Our target is an Smr domain-containing protein from Betaproteobacteria.

Target sequence: MNPSPMSWDIGADIEDEQSFLRGGVNPDLLRKLRRGQWTIQAELDLHHHTQDEAHEALSEFVRTARVADWRCVRIVHGKGLSSHMKIPVLRGKVRRWLQQKEEVLAYCEPRPNGGGSGAVLVLLRGAK

Starting nanobody sequence, numbered sequentially rather than by an antibody scheme: EVQLVESGGGLVQAGGSLRLSCVASGITISGNVMAWYRQPPGNERDWVATIAPTLTFYADSVKGRFTVSRDNAKNTLYLQMNSLEPEDTATYYCWDYDAEIWGQGTLVTVSS

A model of the two together, with the target as the first chain:
Amino acid sequence: MNPSPMSWDIGADIEDEQSFLRGGVNPDLLRKLRRGQWTIQAELDLHHHTQDEAHEALSEFVRTARVADWRCVRIVHGKGLSSHMKIPVLRGKVRRWLQQKEEVLAYCEPRPNGGGSGAVLVLLRGAK
Amino acid sequence: EVQLVESGGGLVQAGGSLRLSCVASGITISGNVMAWYRQPPGNERDWVATIAPTLTFYADSVKGRFTVSRDNAKNTLYLQMNSLEPEDTATYYCWDYDAEIWGQGTLVTVSS
């Protein structure tokens, strides 16, 4: 179908497994998000949450974002690098939950100074 | 019939405090996302604060001065406003996200 395009600028739009862009959304939005070109308007910290608590808090946060008309937010979930198999890992679950919410247009991993693999930057639909 | 009724507005001197109430009837607010908005004279309605079952958030202009809370036994949402400034002069409205209804508003006037 589409061959590897020669127009790929290595390092500009490299796909990674921790990024998401909703179908039909302009790819430039994800690129701008990765480059920090959106003001982060709010943060949700899930560090002290169980999985069920984190799921509910995320749902509340997305609803709050609609009320407050926030476009770009950060969610801190921890790196999930525990070597102990009994500790829940929120990193992947948060990303899965975000993909299920129609309000979410894109997400990506922030730069290291913005939380790195311990957080996710999220771009939301505007209320209008 | 579902209804939100704000009260507690009035005239207050700069630096003062005021507590607004929003009494809900026809719905139970304990599980809902509720918010306070304000509309300054001649301006658009601005978001002030949101309370959800486990979270609260504030506009930057009111952080540290305003506190949103609710009393589930009285089915009432509150906004405690401290260190009021003339720029806080507005009609304050409560809003229930889940019911999609507004209250009638209560006027707060902060004099210098």

All the structures and binding changes we discuss are computed, not measured.

Let's begin in the binder's CDR2, where L55N is predicted to be detrimental to binding. The leucine packs against the target's L44, A57, E60 and F61, a mostly hydrophobic patch. Asparagine is similar in size but polar, so it probably suits that patch poorly. The variant has no reliable pose, and the starting design remains our baseline.

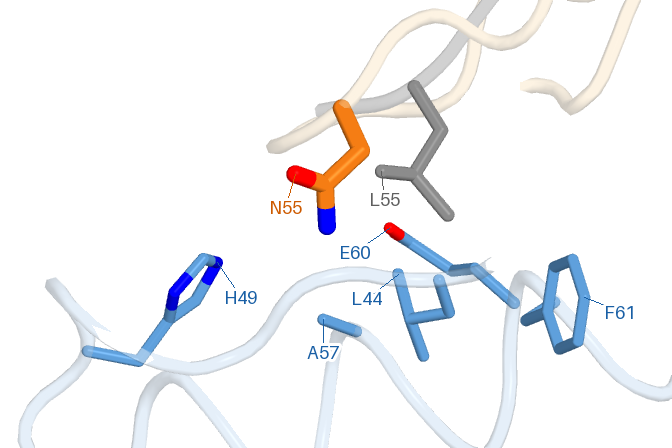
L55N near target L44, H49, A57, E60 and F61, with the old side chain in gray, the new one in orange and target residues in blue. The close-ups each come from a single predicted structure, whose polar contacts are dashed; the text goes by what most predictions agree on, which may be fewer bonds.

With L55F in place, the binder is predicted to bind worse. Phenylalanine keeps the hydrophobic character, yet this variant cannot be placed with confidence either. Taken together, the two substitutions suggest that the patch by the target's L44 and F61 selects for shape as well as greasiness. We keep leucine.

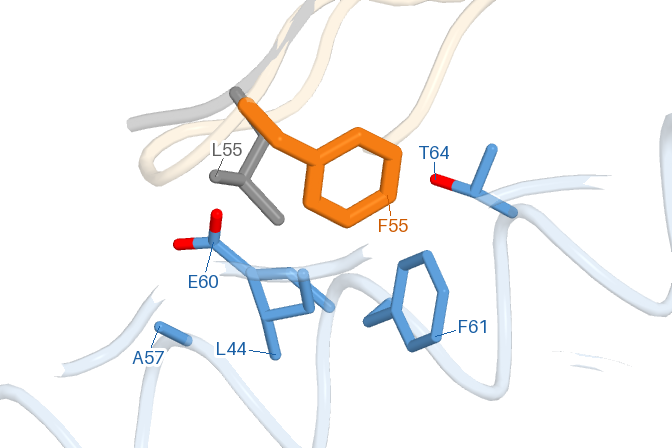
L55F laid onto the earlier pose, with target L44, A57, E60, F61 and T64.

Next door, T54S versus the baseline: the two are predicted to bind about the same. The binder's threonine hydrogen bonds to the target's E60 through both backbone and side chain, and also packs against it. Serine keeps both bonds and loses the packing, so the methyl group seems to add little. The baseline stands.

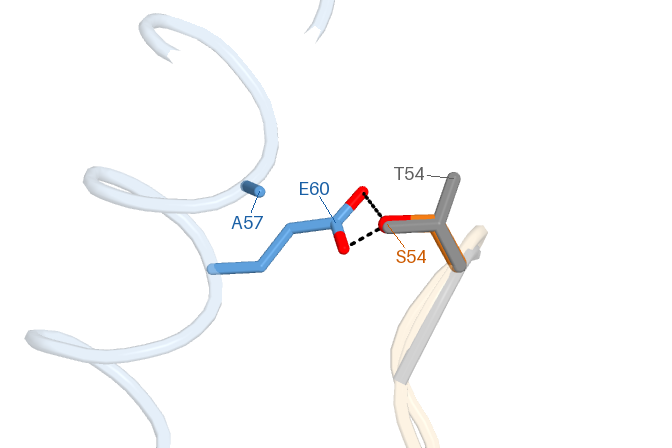
T54S beside target A57 and E60.

The T54Y variant shows reduced binding in the prediction. Tyrosine still has a hydroxyl, but at the far end of a rigid ring, which may fit poorly where threonine meets the target's E60. No dependable pose emerges to check that, and threonine stays.

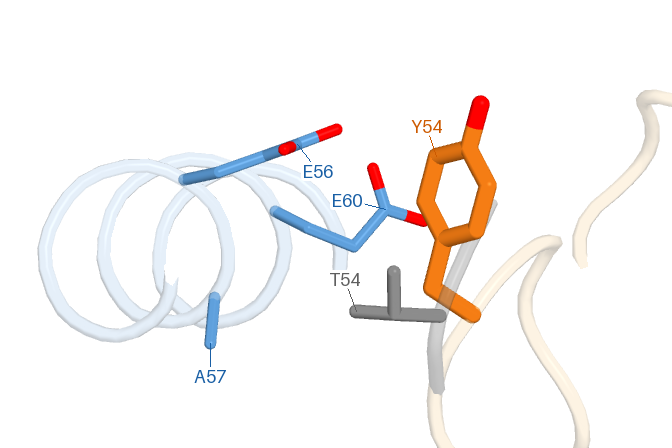
T54Y with target E56, A57 and E60.

Versus the baseline, T50S is modelled as a roughly equal binder. This CDR2 threonine rests on the target's T64, which the shorter serine only grazes, and the binder's T54 also stops packing on the target's E60. Neither contact appears essential, but with no gain we keep the baseline.

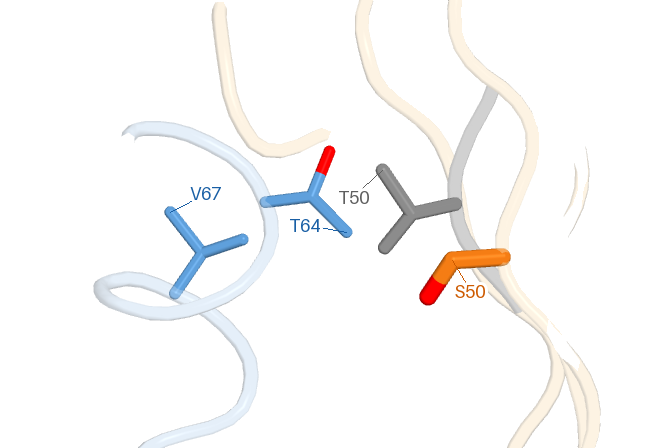
T50S facing target T64 and V67.

The F57L mutant is expected to bind less tightly than the baseline. The binder's F57, also in CDR2, lies against the target's F61, T64 and W70. A broad ring suits those aromatic neighbors, and leucine probably covers them less well. The variant's pose is uncertain, and we retain phenylalanine.

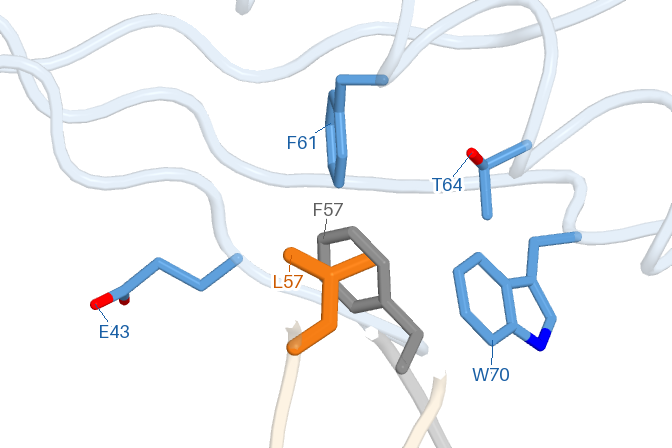
F57L among target E43, F61, T64 and W70.

Applied together, T50V, F57E and Y97N are predicted to harm binding. Valine removes a hydroxyl beside the target's T64, and glutamate brings charge to its aromatic patch. Asparagine replaces a CDR3 tyrosine that packs on the target's R63, R66 and V67 and hydrogen bonds to R66. With three changes and no trustworthy pose, we cannot assign the blame, and none is kept.

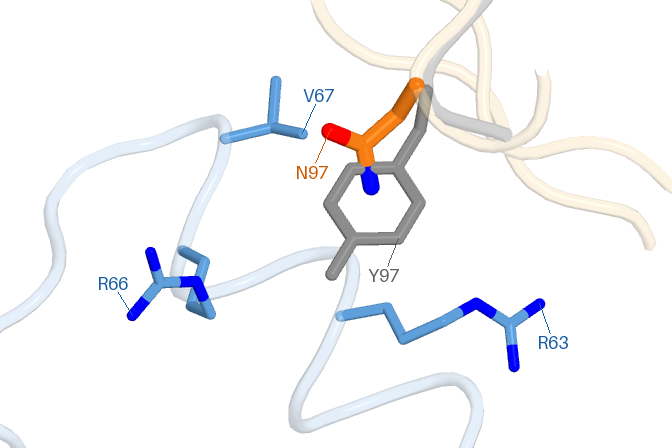
The Y97N substitution with target R63, R66 and V67.

With A52G in place, the binder is predicted to bind better. In CDR2, alanine packs on the target's E60, whereas glycine hardly reaches it, and the binder's T54 loses its packing there too. Lost contacts do not explain a gain. Perhaps removing the methyl relieves crowding, or glycine lets the loop bend more comfortably. This becomes our baseline.

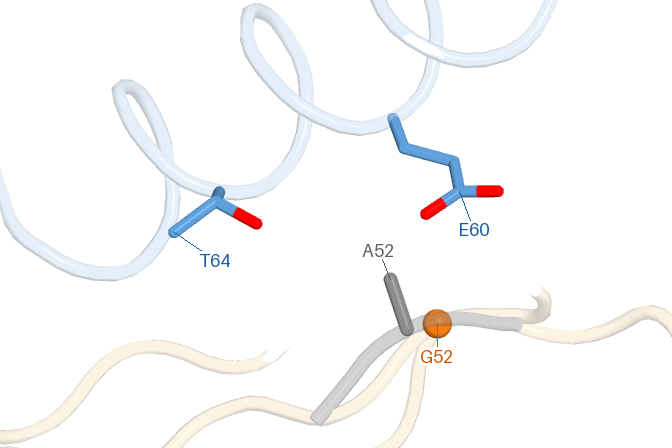
A52G near target E60 and T64.

So, T50H versus this baseline: the variant is expected to bind far more weakly, and we set it aside. It finds no convincing pose. Since threonine and serine both fit opposite the target's T64, the likely problem is too little room for a ring.

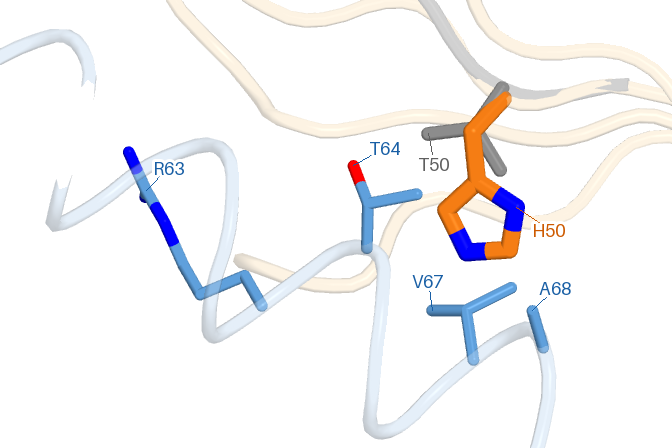
T50H laid onto the earlier pose, with target R63, T64, V67 and A68.

The G52Y variant shows sharply reduced predicted binding. Glycine has only glancing contact with the target's E60, but that need not mean there is space to fill. Tyrosine gives no credible pose, perhaps because it would run into the target's helix. Glycine stays.

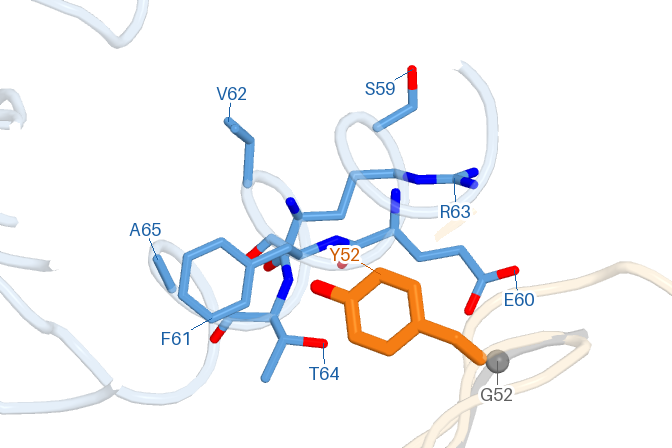
G52Y laid onto the earlier pose, with target residues S59 through A65.

Versus the baseline, T54K is predicted to be the weaker binder. Lysine keeps the backbone hydrogen bond to the target's E60 and trades the side-chain bond for a salt bridge with its E56. Meanwhile, the binder's Y97 loses its hydrogen bond to the target's R66. The new charge pair apparently does not repay those losses, so we leave it behind.

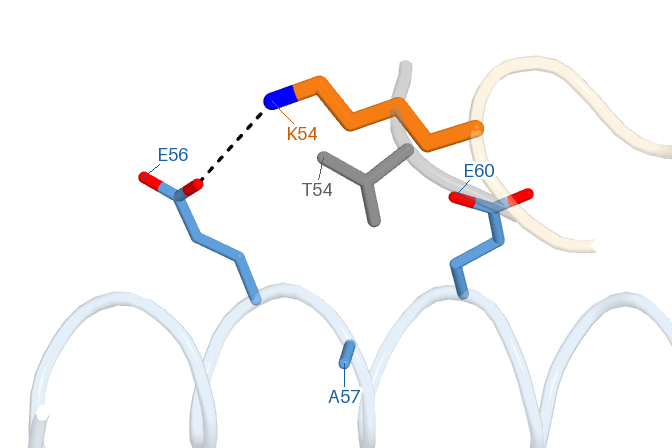
T54K with target E56, A57 and E60.

The D98T mutant is expected to bind about as well as the baseline. This CDR3 aspartate forms a salt bridge with the target's R63, while threonine makes no lasting contact. The pose shifts: the binder's V33 moves from the target's R63 to V67, and its framework Y37 loses hold of V67. The binder's T50 and Y97 gain packing on the target's W70 and A68, respectively. These exchanges may simply cancel, and we keep aspartate.

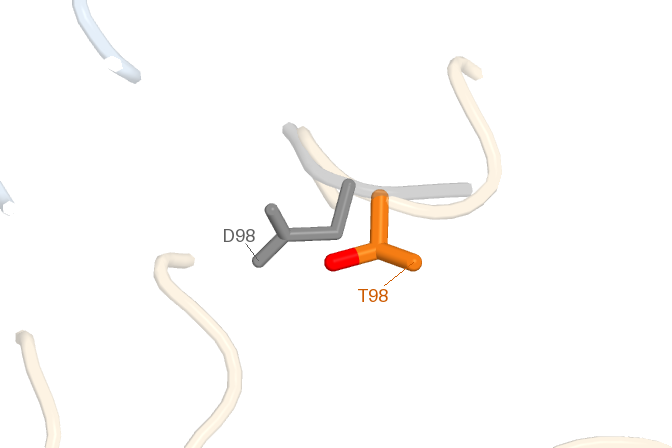
D98T with the old binder laid onto the new pose, and no target residue close enough to be drawn.

Applied to this binder, T54L is predicted to benefit binding. Leucine gives up the side-chain hydrogen bond to the target's E60, keeps the backbone one, and packs on the target's E56 and A57. Even an acidic surface offers nonpolar carbon, here a glutamate's stem and an alanine's methyl. Leucine seems to fit it better than the rigid tyrosine or charged lysine did. This is the new baseline.

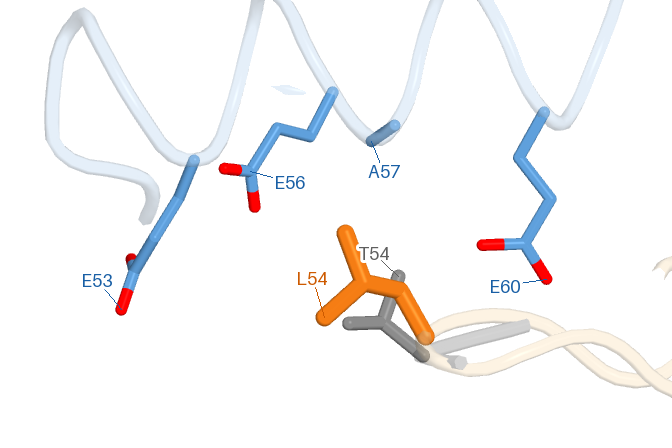
T54L alongside target E53, E56, A57 and E60.

With T50Y, I51V and L55F in place, the binder is expected to bind much worse, and we take none of them forward. All lie in CDR2, where I51 has no steady contact with the target. The other two put rings against the target's T64 and its L44 and F61 patch. That echoes T50H and L55F alone, but the pose is unresolved and we cannot separate the contributions.

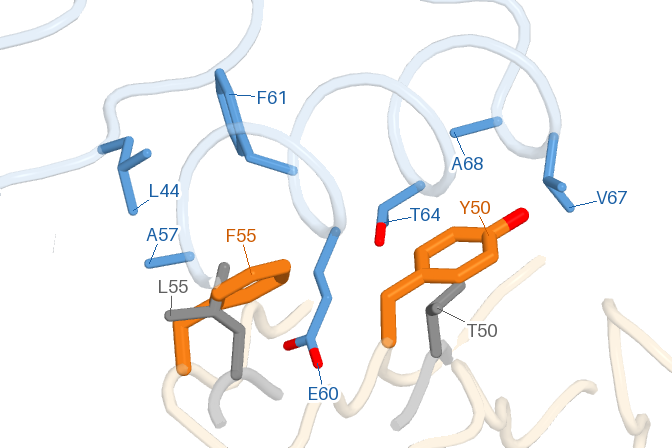
L55F and T50Y with target L44, A57, E60, F61, T64, V67 and A68.

Now N32Q, V33T and P53R together versus the baseline: the variant is predicted to bind tighter. In CDR1, position 32 makes no steady contact before or after, while T33 keeps valine's packing on the target's R63 and adds a hydrogen bond. In CDR2, proline only brushed the target's E60. Arginine packs on and forms a salt bridge with the target's E56, and its backbone, now with the NH that proline lacks, hydrogen bonds to E60.

Elsewhere, the binder's framework W47 gains packing on the target's T64, while the binder's L55 stops packing on the target's L44, E60 and F61. We cannot credit any one substitution, and all three enter the baseline.

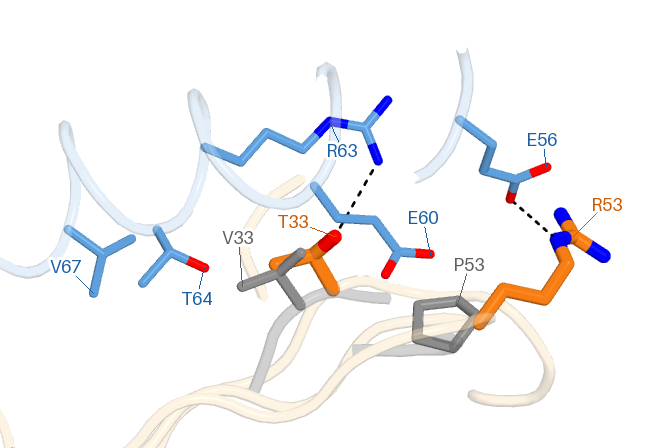
V33T and P53R with target E56, E60, R63, T64 and V67.

The variant combining T50Q, L54N and W95I shows greatly reduced binding in the model, with no well-defined pose. Glutamine lengthens the binder's side chain opposite the target's T64. Asparagine replaces a leucine now packed on the target's E53, E56 and A57, and isoleucine removes a CDR3 ring resting on its V67. Any of these could matter, and the baseline holds.

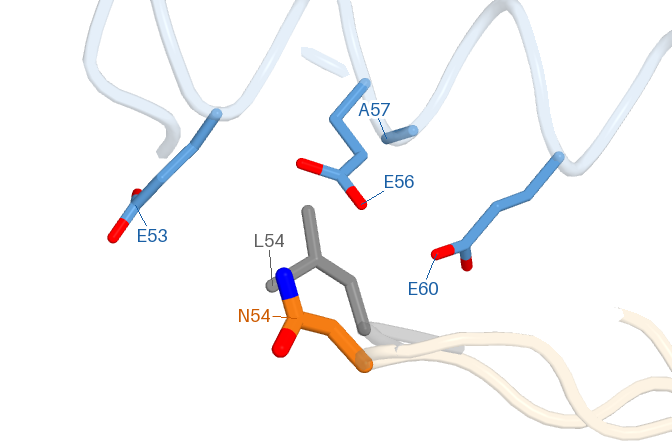
L54N laid onto the earlier pose, with target E53, E56, A57 and E60.

Versus the baseline, Y97W is modelled as much the weaker binder. Tryptophan still packs on the target's R63 and V67, but loses both the packing and the hydrogen bond to R66. The binder's T33 and T50 also lose their packing on the target's R63 and T64, respectively. The larger ring, lacking the hydroxyl, appears to unsettle its neighbors, so tyrosine stays.

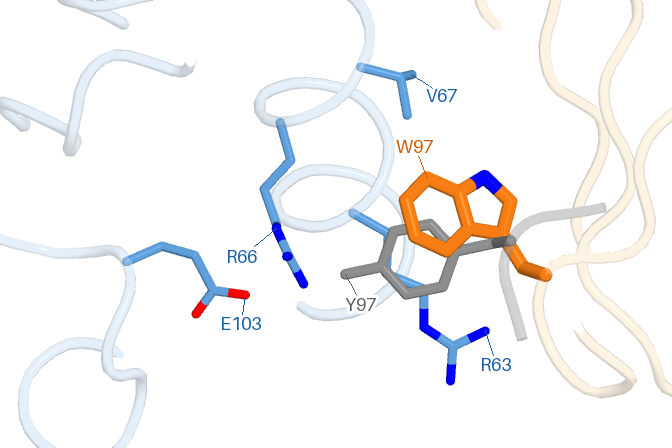
Y97W with target R63, R66, V67 and E103.

The G52F mutant is expected to bind far less tightly than the baseline. Like tyrosine, phenylalanine leaves the pose in doubt, so tyrosine's hydroxyl is unlikely to have been the trouble. Glycine ahead of alanine, with both rings faring badly, suggests a cramped spot beside the target's E60. We keep glycine.

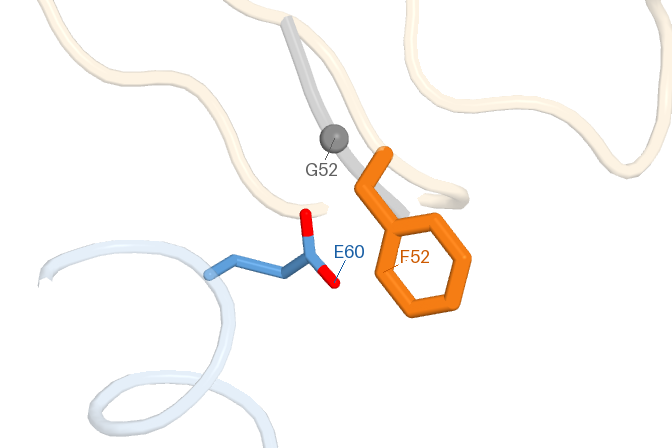
G52F next to target E60.

Applied to this binder, T33K is predicted to be strongly detrimental. Threonine packs on and hydrogen bonds to the target's R63, and lysine would bring a long, positive side chain up to that positive arginine. Repulsion or crowding is a reasonable guess, though no pose is firm enough to tell. The baseline is unchanged.

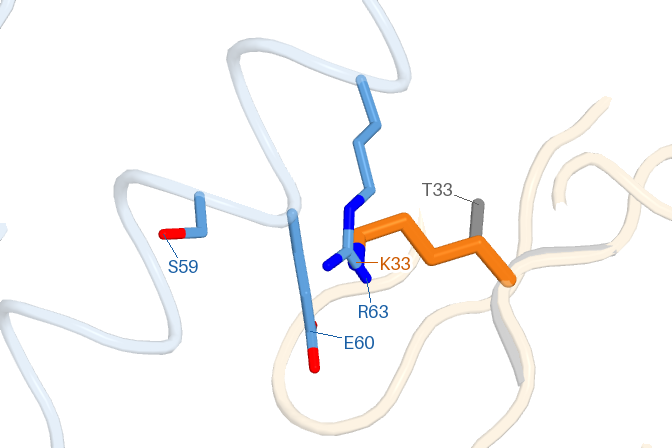
T33K laid onto the earlier pose, with target S59, E60 and R63.

Our best design therefore carries N32Q, V33T, A52G, P53R and T54L. It is predicted to bind far better than the starting nanobody, with moderate confidence in the modelled interface.

Final sequence: EVQLVESGGGLVQAGGSLRLSCVASGITISGQTMAWYRQPPGNERDWVATIGRLLTFYADSVKGRFTVSRDNAKNTLYLQMNSLEPEDTATYYCWDYDAEIWGQGTLVTVSS

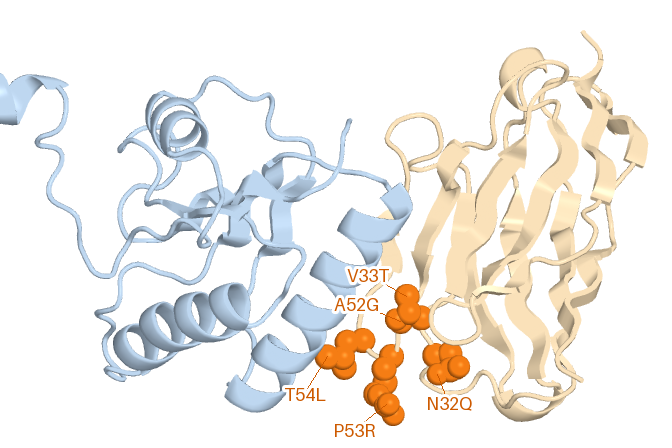
The whole final complex, with the target in pale blue, the binder in pale orange and side chains that differ from the start as orange spheres.

So what does this target want? The predictions favor a binder that follows its helical face from E53 to A68. At the acidic end, the binder's positions 53 to 55 make backbone hydrogen bonds to the target's E60. Leucine is favored at 54 and 55, both reaching the target's A57. Arginine at 53 pairs with the target's E56, though it was only tested alongside other changes.

In the middle, the predictions favor small side chains on the binder: glycine at 52, threonine or serine at 50, and threonine or valine at 33, facing the target's R63. Aromatic residues carry the rest. The binder's F57 covers the target's F61 and T64, its Y37, W47 and W95 gather around the target's V67, and its Y97 hydrogen bonds to the target's R66.

On the binder, the predictions argue against rings at 50, 52, 54 and 55, lysine at 33 or 54, asparagine at 55, leucine at 57 and tryptophan at 97. Throughout, they favor a close fit over added bulk or a salt bridge for its own sake.